Binding a Myxococcota DUF4398 protein with a nanobody

The surface this nanobody covers is a patch of helices, rich in methionine and leucine and dotted with charged residues, together with the adjoining loops. It belongs to a DUF4398 domain-containing protein from Myxococcota.

Target sequence: MRRPLPWTRLAPALLALALTSACMENGNDYYAEGLRLLGEAERGACDLGFDAASGQAVINASRISTCLEKTKEGLAQLEKAKELGVDHRESNELLEKTRAEVAQMESMLKMVSRMENTQHLD

Starting nanobody: EVQLVESGGGLVQPGGSLRLSCAASGFSFSDYYMSWVRQAPGKGLEWIGRITDGKPIKYNPSLQSLVTISRDNSKNTLYLQMNSLRAEDTATYYCARKGIYIRFGPYWGQGTTVTVSS

Co-folded model of the target and the binder:
């Protein structure tokens, strides 16, 4: 979740107090940001089916790595939300599944990286 | 645990045909997009196609005339039929199940090797 703050540039005392409140750590804010980042990753860096510019199917270590990095950013937000007390069935299930998928992506990246290193040496 | 096991690979002559199978377990098979990918020796991964329930099968355009993907939900099995095989179709073939965030995996089988040679 992005927090646009156009009103804070206008700087009335009530807006400053709202920003102070919004700056307090809130597990639900981290959870919402985790969901936003993971959705963004799914629609962007993790959409590995076709290169939109070339129209070709492309799966390579660089694209998998970018997908993994974006997914880990979202995971870190979910982990922080858990640390801050977000602890219900849906959030725990998503956290578990996201951890597992990150581990599988790391394995996939290692495999593809080895193949590409062999290609470059040939 | 999610398990995918490919089989049906082997040696085939150019012009021949082969059907690969992917046995799936540990998840509700009919609910997931499934894909075939391959890796030729010394080359990167190439997407072959994707199957979902109720939607047209999507193929790599360069392979569309050579391959047919199907699934049998009663047997939890995904199939890849390959025809008119050529030497460049020599590869290890993998089936993959969609994840939450990534469509080509990250759950993969061990692969089955197809060698097209006279």
């Amino acid at each position: 979740m992005r927090r646009p703050l156009p009103w804070t540039r206008l700087a009335p005392a009530l807006l400053a107090l709202a920003l102070t409140s919004a700056c307090m750590e809130n597990g639900n804010d981290y959870y919402a940001e985790g969901l936003r980042l993971l959705g963004e990753a799914e629609r962007g860096a993790c959409d590995l089916g076709f290169d939109a510019a070339s129209g070709q199917a492309v799966i390579n270590a660089s694209r998998i790595s970018t997908c993994l990095e974006k997914t880990k950013e979202g995971l870190a937000q979910l982990e922080k939300a858990k640390e801050l007390g977000v602890d219900h069935r849906e959030s725990n299930e998503l956290l578990e599944k996201t951890r597992a998928e990150v581990a599988q992506m790391e394995s996939m990246l290692k495999m593809v990286s080895r193949m590409e290193n062999t290609q470059h040496l040939d | 645990e999610v398990q995918l096991v490919e089989s049906g690979g082997g040696l085939v002559q150019p012009g021949g045909s082969l059907r690969l199978s992917c046995a799936a377990s540990g998840f509700s098979f009919s609910d997931y997009y499934m894909s075939w990918v391959r890796q030729a020796p010394g080359k990167g991964l190439e997407w072959i196609g994707r199957i979902t329930d109720g939607k047209p099968i999507k193929y790599n355009p360069s392979l569309q005339s050579l391959v047919t993907i199907s699934r049998d939900n009663s047997k939890n099995t995904l199939y890849l039929q390959m025809n008119s095989l050529r030497a460049e179709d020599t590869a290890t073939y993998y089936c993959a199940r969609k994840g939450i965030y990534i469509r080509f995996g990250p759950y993969w089988g061990q692969g089955t090797t197809v060698t097209v040679s006279s």

Numbering is sequential along each chain and follows no antibody scheme. The binder's CDR3 loop lies across the helices and reaches the target loop around Asp47, while its framework residues Leu45, Trp47 and Trp108 cover nearby hydrophobic surface. All structures and binding effects here are computed and would need checking by experiment.

Each mutant carries replacements in the binder's CDR3 and is compared with the template, the best design so far.

What happens with Arg103Ser and Phe104Asn, when the arginine forms a salt bridge with target Asp47 and the phenylalanine rests on target Leu48, Gly49 and Ile59? The pair is predicted to impair binding severely, leaving no reliable bound structure. Polar asparagine may suit that greasy patch poorly, although neither replacement is tested alone.

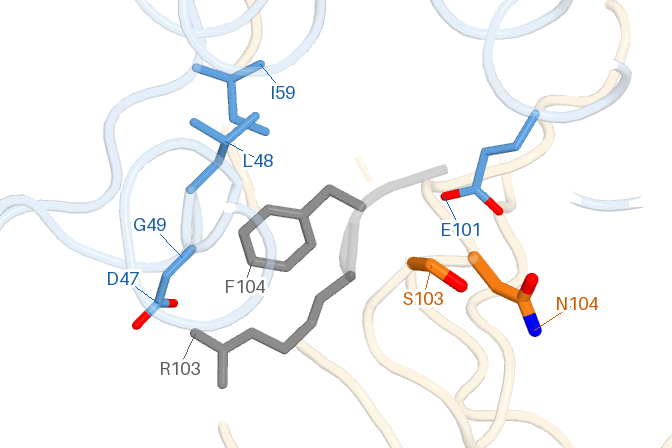
Arg103Ser and Phe104Asn overlaid on the template's pose, with old side chains gray, new ones orange, and target residues including Asp47, Leu48 and Ile59 blue. Only one of the repeated predictions is pictured each time, with dashes for its possible hydrogen bonds; the discussion ignores those that don't recur across predictions.

Binder Tyr101 sits among target Leu38, Thr71, Thr98, Glu101 and Met105, hydrogen-bonding to Thr98 and, through its backbone, to Glu101. How does Tyr101Lys fare alongside Arg103Ala? The mutant is computed to be highly unfavorable and cannot be placed with confidence. Losing both the ring's packing and the salt bridge is a plausible cause.

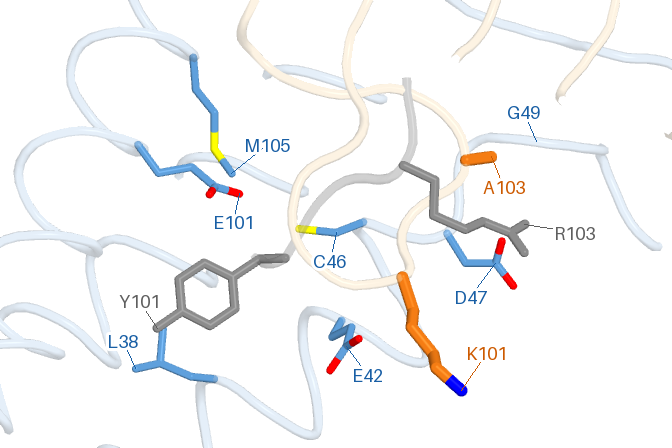
Tyr101Lys and Arg103Ala overlaid on the template's pose near target Leu38, Asp47 and Glu101.

What if the same tyrosine and arginine change through Tyr101Ser and Arg103Phe? This is predicted to destabilize the complex greatly, and the pose is uncertain. Serine is probably too small to fill the tyrosine's place, and phenylalanine cannot pair with an aspartate.

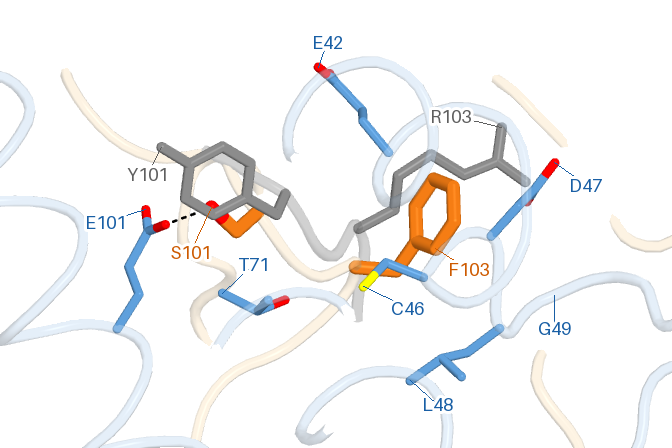
Tyr101Ser and Arg103Phe with target Asp47, Thr71 and Glu101.

Binder Ile100 touches target Lys97 and Glu101, and binder Pro106 meets target Glu101, Gln104 and Met105. What do Ile100Asp and Pro106Leu do? They are predicted to diminish binding sharply. No trustworthy structure emerges, but aspartate may repel target Glu101, and removing proline may loosen the loop.

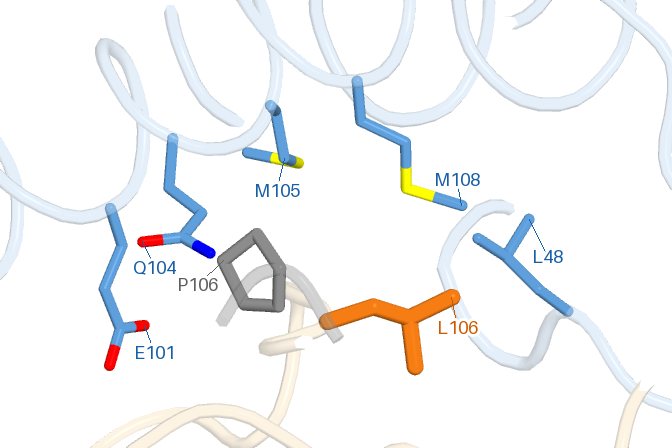
Pro106Leu with target Glu101, Gln104 and Met105.

How about Ile100Leu, beside target Lys97 and Glu101, with Phe104Ile, over target Leu48, Gly49 and Ile59? This mutant is predicted to improve binding and becomes the template. Binder Leu100 keeps the Lys97 contact and a backbone hydrogen bond to Glu101, while binder Ile104 rests on Leu48 and Ile59. Both stay hydrophobic and may fit more comfortably, but neither adds a partner, so the contacts do not explain the gain.

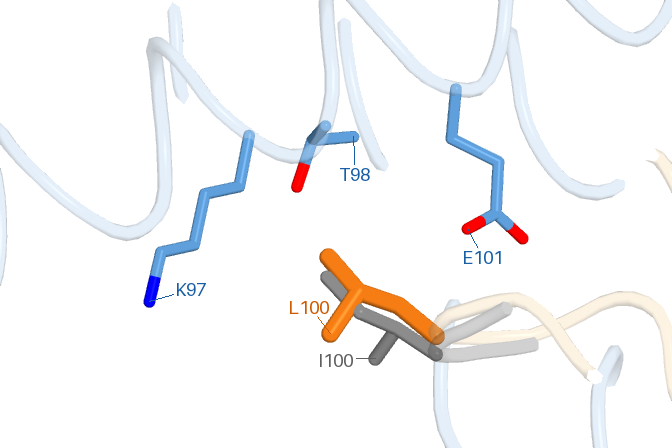
Ile100Leu with target Lys97, Thr98 and Glu101.

Binder Tyr101 still bonds to target Thr98, and binder Pro106 lies against target Glu101 and Gln104. What follows from Tyr101Arg and Pro106Ala? The change is computed to be strongly unfavorable, with no dependable pose. Despite the acidic residues nearby, arginine probably cannot reproduce the ring's fit, and alanine lacks proline's rigidity.

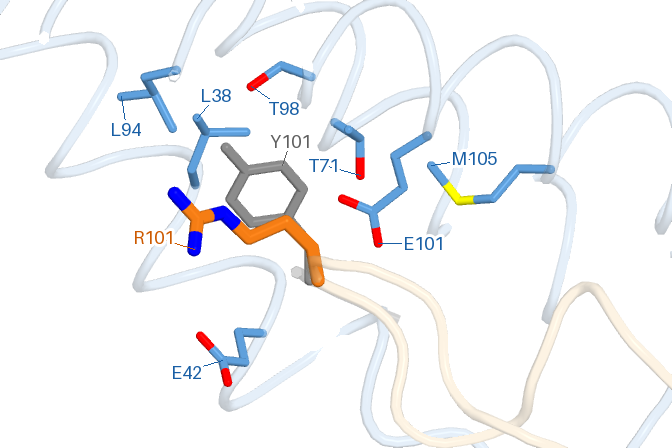
Tyr101Arg with target Leu38, Thr71, Thr98 and Glu101.

Binder Ile102 nestles among target Leu48, Cys67, Met105 and Met108, while binder Arg103 now touches target Asp47 and bonds to the backbones of Glu42 and Cys46. What is the effect of Ile102Arg with Arg103Lys? Together they are predicted to destabilize the complex severely. The new contacts are uncertain, but putting a charge in a hydrophobic hollow is a likely cost.

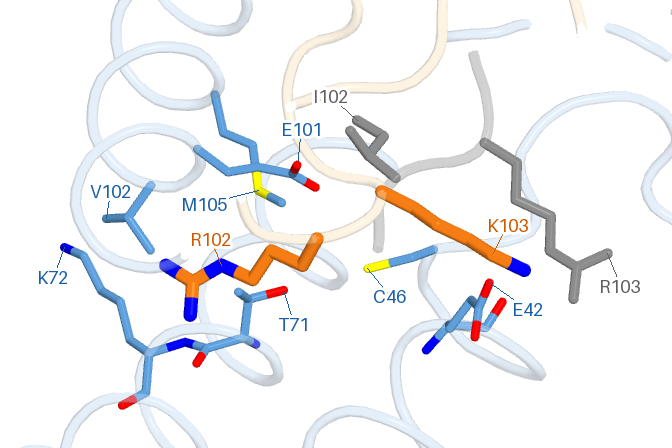
Ile102Arg and Arg103Lys overlaid on the template's pose near target Glu42, Cys46 and Met105.

What about Tyr101Arg with Arg103Gly, replacing the side chains that bond to target Thr98 and Glu42? Binding is predicted to be greatly impaired, and no clear arrangement is found. The tyrosine's packing is presumably missed again, and glycine may make the loop too flexible.

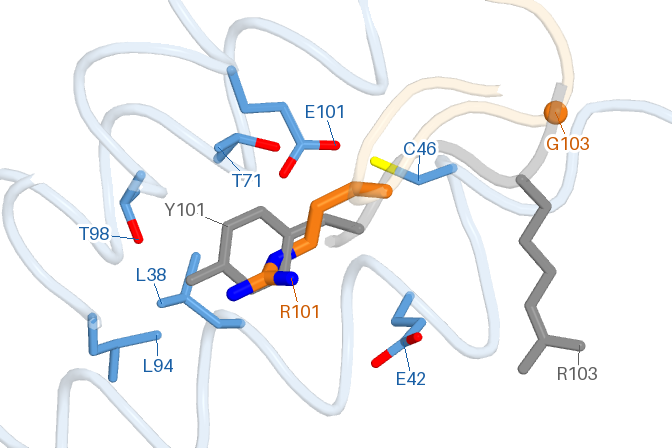
Tyr101Arg and Arg103Gly with target Glu42, Cys46 and Thr98.

Tyr101His changes the ring facing target Leu38, Thr71 and Thr98, and Ile104Phe restores the original residue over target Leu48 and Ile59. How do they compare with the template? They are predicted to diminish binding greatly. Histidine touches target Leu38 and Glu42 but loses Thr71 and Thr98, and phenylalanine keeps only Leu48. Binder Leu45, Pro61 and Ile102 also lose interactions. Since the starting design accommodates phenylalanine, histidine's shorter reach seems the likelier problem.

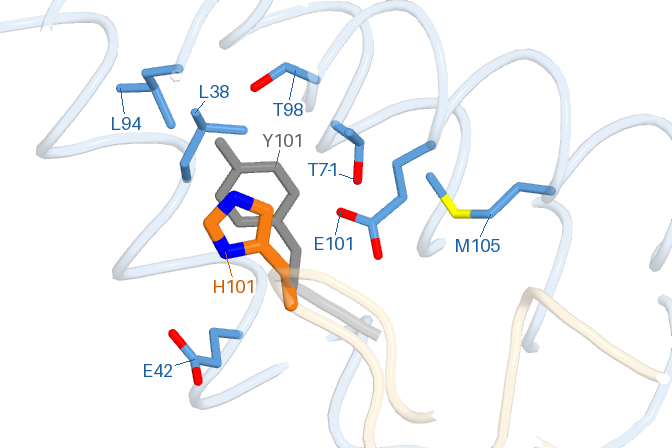
Tyr101His with target Leu38, Glu42, Thr71 and Thr98.

Binder Lys98 forms a salt bridge with target Glu42, and binder Leu100 leans on target Lys97. What do Lys98Glu and Leu100Glu bring? The result is computed to be very unfavorable. Position 100 keeps its contacts, but the salt bridge disappears, as do the links from binder Trp47 to target Ile59 and binder Arg103 to target Cys46. Reversing the charge beside Glu42 probably contributes.

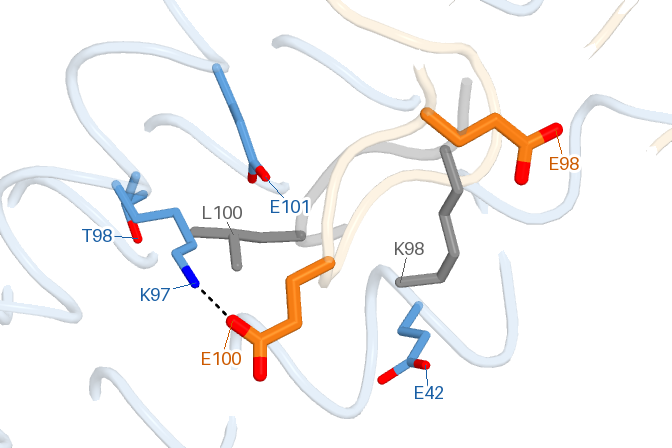
Lys98Glu and Leu100Glu with target Glu42, Lys97 and Glu101.

How does the complex respond to Tyr101Ser and Pro106Gln, where both old side chains lie against target Glu101? It is predicted to be heavily destabilized, with no settled pose. These polar replacements probably sacrifice both packing and loop shape.

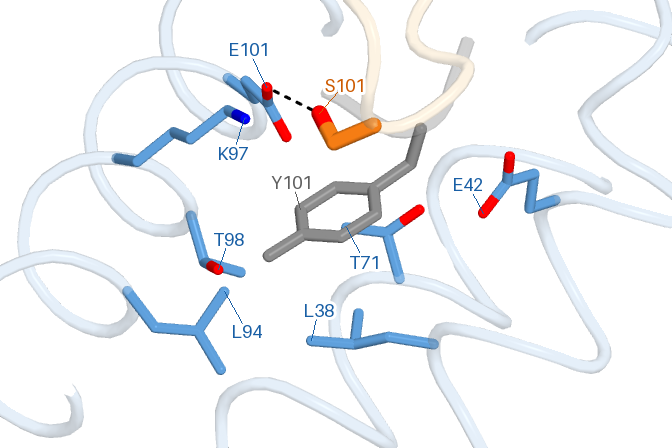
Tyr101Ser with target Leu38, Thr71 and Thr98.

What comes of Leu100Lys and Pro106Leu, at the contacts with target Lys97 and Gln104? They are predicted to impair binding badly. Without a reliable structure, repulsion between the lysines and loss of proline's backbone constraint remain only possibilities.

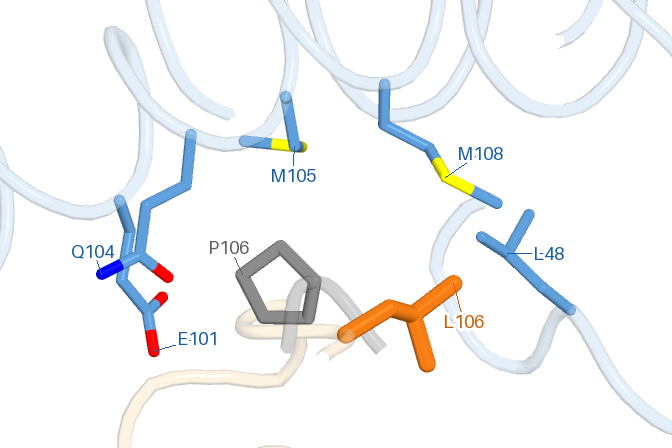
Pro106Leu with target Gln104, Met105 and Met108.

Binder Gly99 only grazes target Glu101, and its neighbor Leu100 meets target Lys97. What happens with Gly99Asn and Leu100Glu? The pair is computed to be markedly unfavorable, and its placement is unresolved. The loop may need glycine's small size or backbone freedom, and the added acid may repel Glu101.

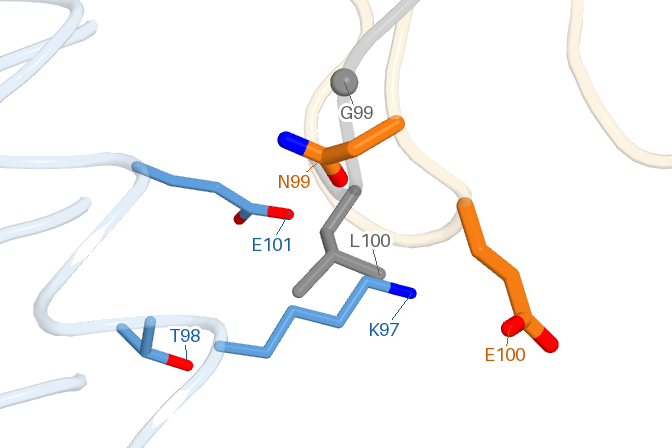
Gly99Asn and Leu100Glu with target Lys97, Thr98 and Glu101.

Binder Arg103 contacts target Glu42, Cys46 and Asp47, whereas binder Gly105 has no steady partner. What do Arg103Ser and Gly105Asp do? They are predicted to boost binding, and both join the template. Serine keeps the backbone bond to Cys46 and the contact with Asp47, and adds hydrogen bonds to the backbones of target Cys46 and Leu48. The aspartate sits near the like-charged target Glu101. Elsewhere, binder Lys43 gains a backbone bond to target Gln119, while some CDR3 packing is lost and some gained.

A short hydroxyl side chain may suit the target loop well enough to offset that repulsion, though neither replacement can take sole credit. Serine's acceptability here also points toward Phe104Asn as the earlier problem.

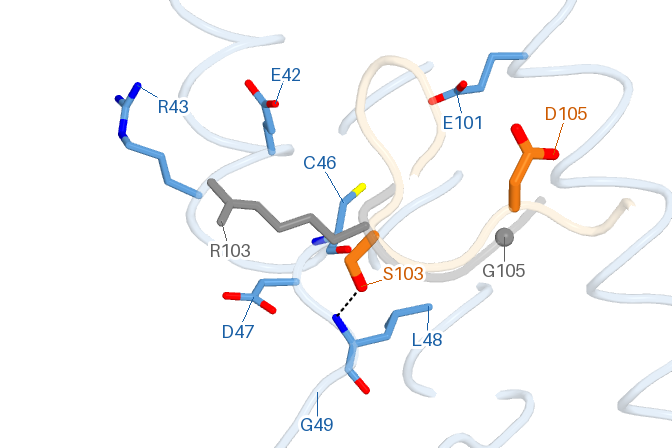
Arg103Ser and Gly105Asp with target Cys46, Asp47, Leu48 and Glu101.

In this template, binder Lys98 pairs with target Glu42, and binder Pro106 rests on target Gln104 and Met108. How do Lys98Arg and Pro106Glu fare? They are predicted to destabilize the complex strongly, leaving its geometry in doubt. Arginine preserves the charge, so suspicion falls more on exchanging a rigid, nonpolar proline for an acid.

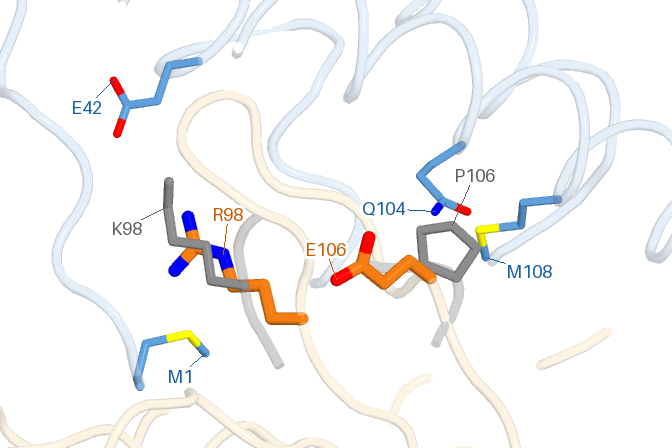
Lys98Arg and Pro106Glu with target Glu42, Gln104 and Met108.

Binder Ile104 now only brushes target Ile59 and Met108, much as binder Gly99 does target Glu101. What is the effect of Gly99Lys with Ile104Tyr? Binding is predicted to diminish steeply, with no convincing pose. Light contact need not mean spare room, and the larger side chains may distort the loop.

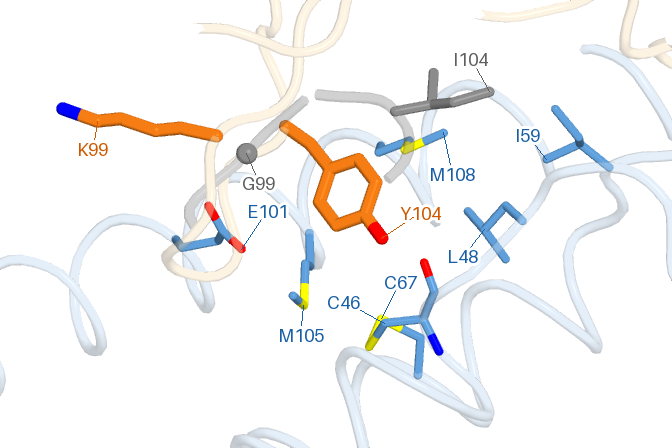
Gly99Lys and Ile104Tyr overlaid on the template's pose near target Ile59, Glu101 and Met108.

What if Leu100Asp and Tyr101Arg replace the residues resting on target Lys97 and on target Leu38, Thr71 and Thr98? This is computed to be deeply unfavorable. No contacts can be assigned reliably, but charged side chains again seem poor substitutes against these helices.

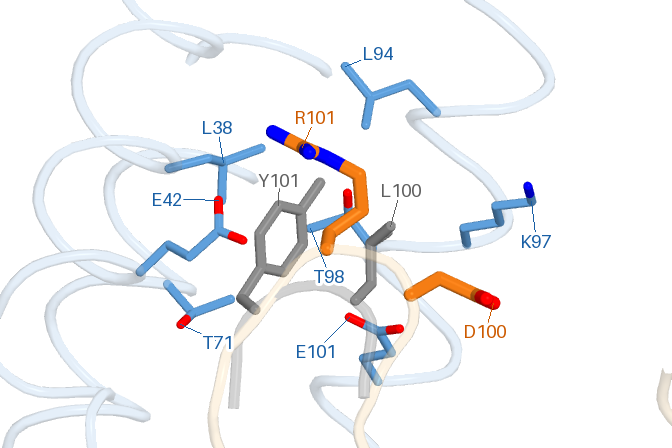
Leu100Asp and Tyr101Arg with target Leu38, Lys97, Thr98 and Glu101.

How does Tyr101Arg do with Ser103Lys, given the tyrosine's bond to target Thr98 and the serine's to target Cys46 and Leu48? The mutant is predicted to impair binding drastically and has no well-defined position. Removing the hydroxyls and the ring probably weakens the hold on helix and loop alike.

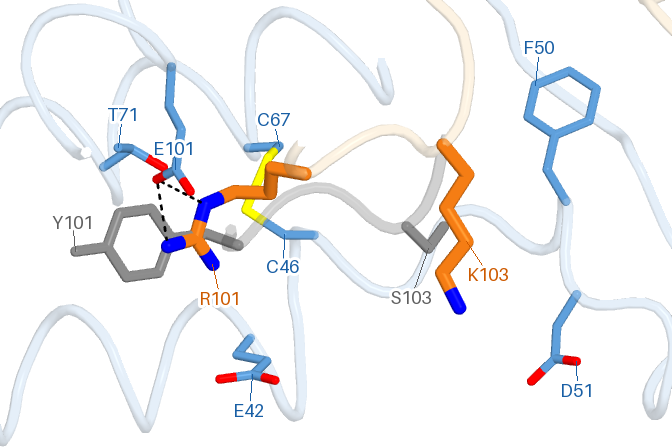
Tyr101Arg and Ser103Lys with target Glu42, Cys46, Thr71 and Glu101.

Binder Gly99 and Asp105 both lie near target Glu101. What results from Gly99Ile and Asp105Tyr? They are predicted to destabilize the complex greatly, and no credible pose remains. Any relief of charge repulsion may be outweighed by added bulk or the loss of glycine's flexibility.

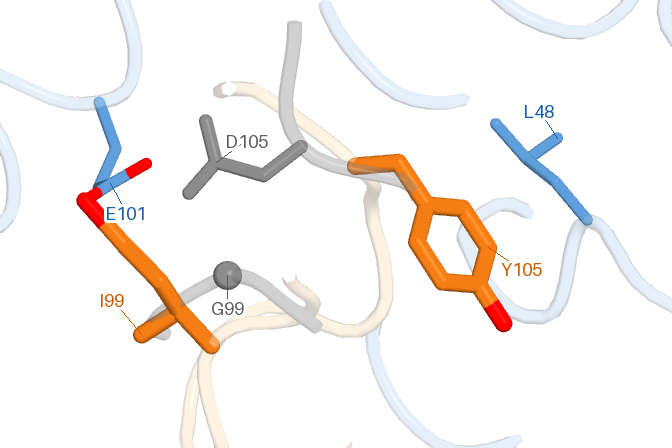
Gly99Ile and Asp105Tyr with target Leu48 and Glu101.

The best design carries Ile100Leu, Arg103Ser, Phe104Ile and Gly105Asp, which together are predicted to improve binding greatly over the start, with a confidently modelled interface.

Final sequence: EVQLVESGGGLVQPGGSLRLSCAASGFSFSDYYMSWVRQAPGKGLEWIGRITDGKPIKYNPSLQSLVTISRDNSKNTLYLQMNSLRAEDTATYYCARKGLYISIDPYWGQGTTVTVSS

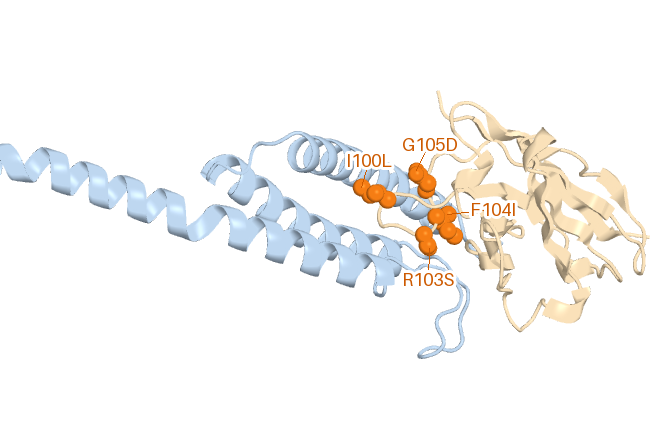
The whole final complex, with the target pale blue, the binder pale orange and the side chains that differ from the start as orange spheres.

Against this target, the predictions favor a CDR3 with a hydrophobic center: Leu100 against target Lys97, Tyr101 reaching target Leu38, Thr71 and Thr98, and Ile102 among target Leu48, Cys67 and Met105, each bonding through its backbone to target Glu101. Around these, they favor a positive residue at binder position 98 for target Glu42, a small hydrogen-bonding one at 103 for the target loop, and a nonpolar one at 104. Aspartate is accommodated at 105. The binder's framework, including Leu45, Trp47 and Trp108, completes the interface.

The predictions argue against charges at binder positions 100 to 102, polar residues at 104, and replacing Gly99, Tyr101 or Pro106. Because every mutant changes two residues, these preferences for single positions remain inferences.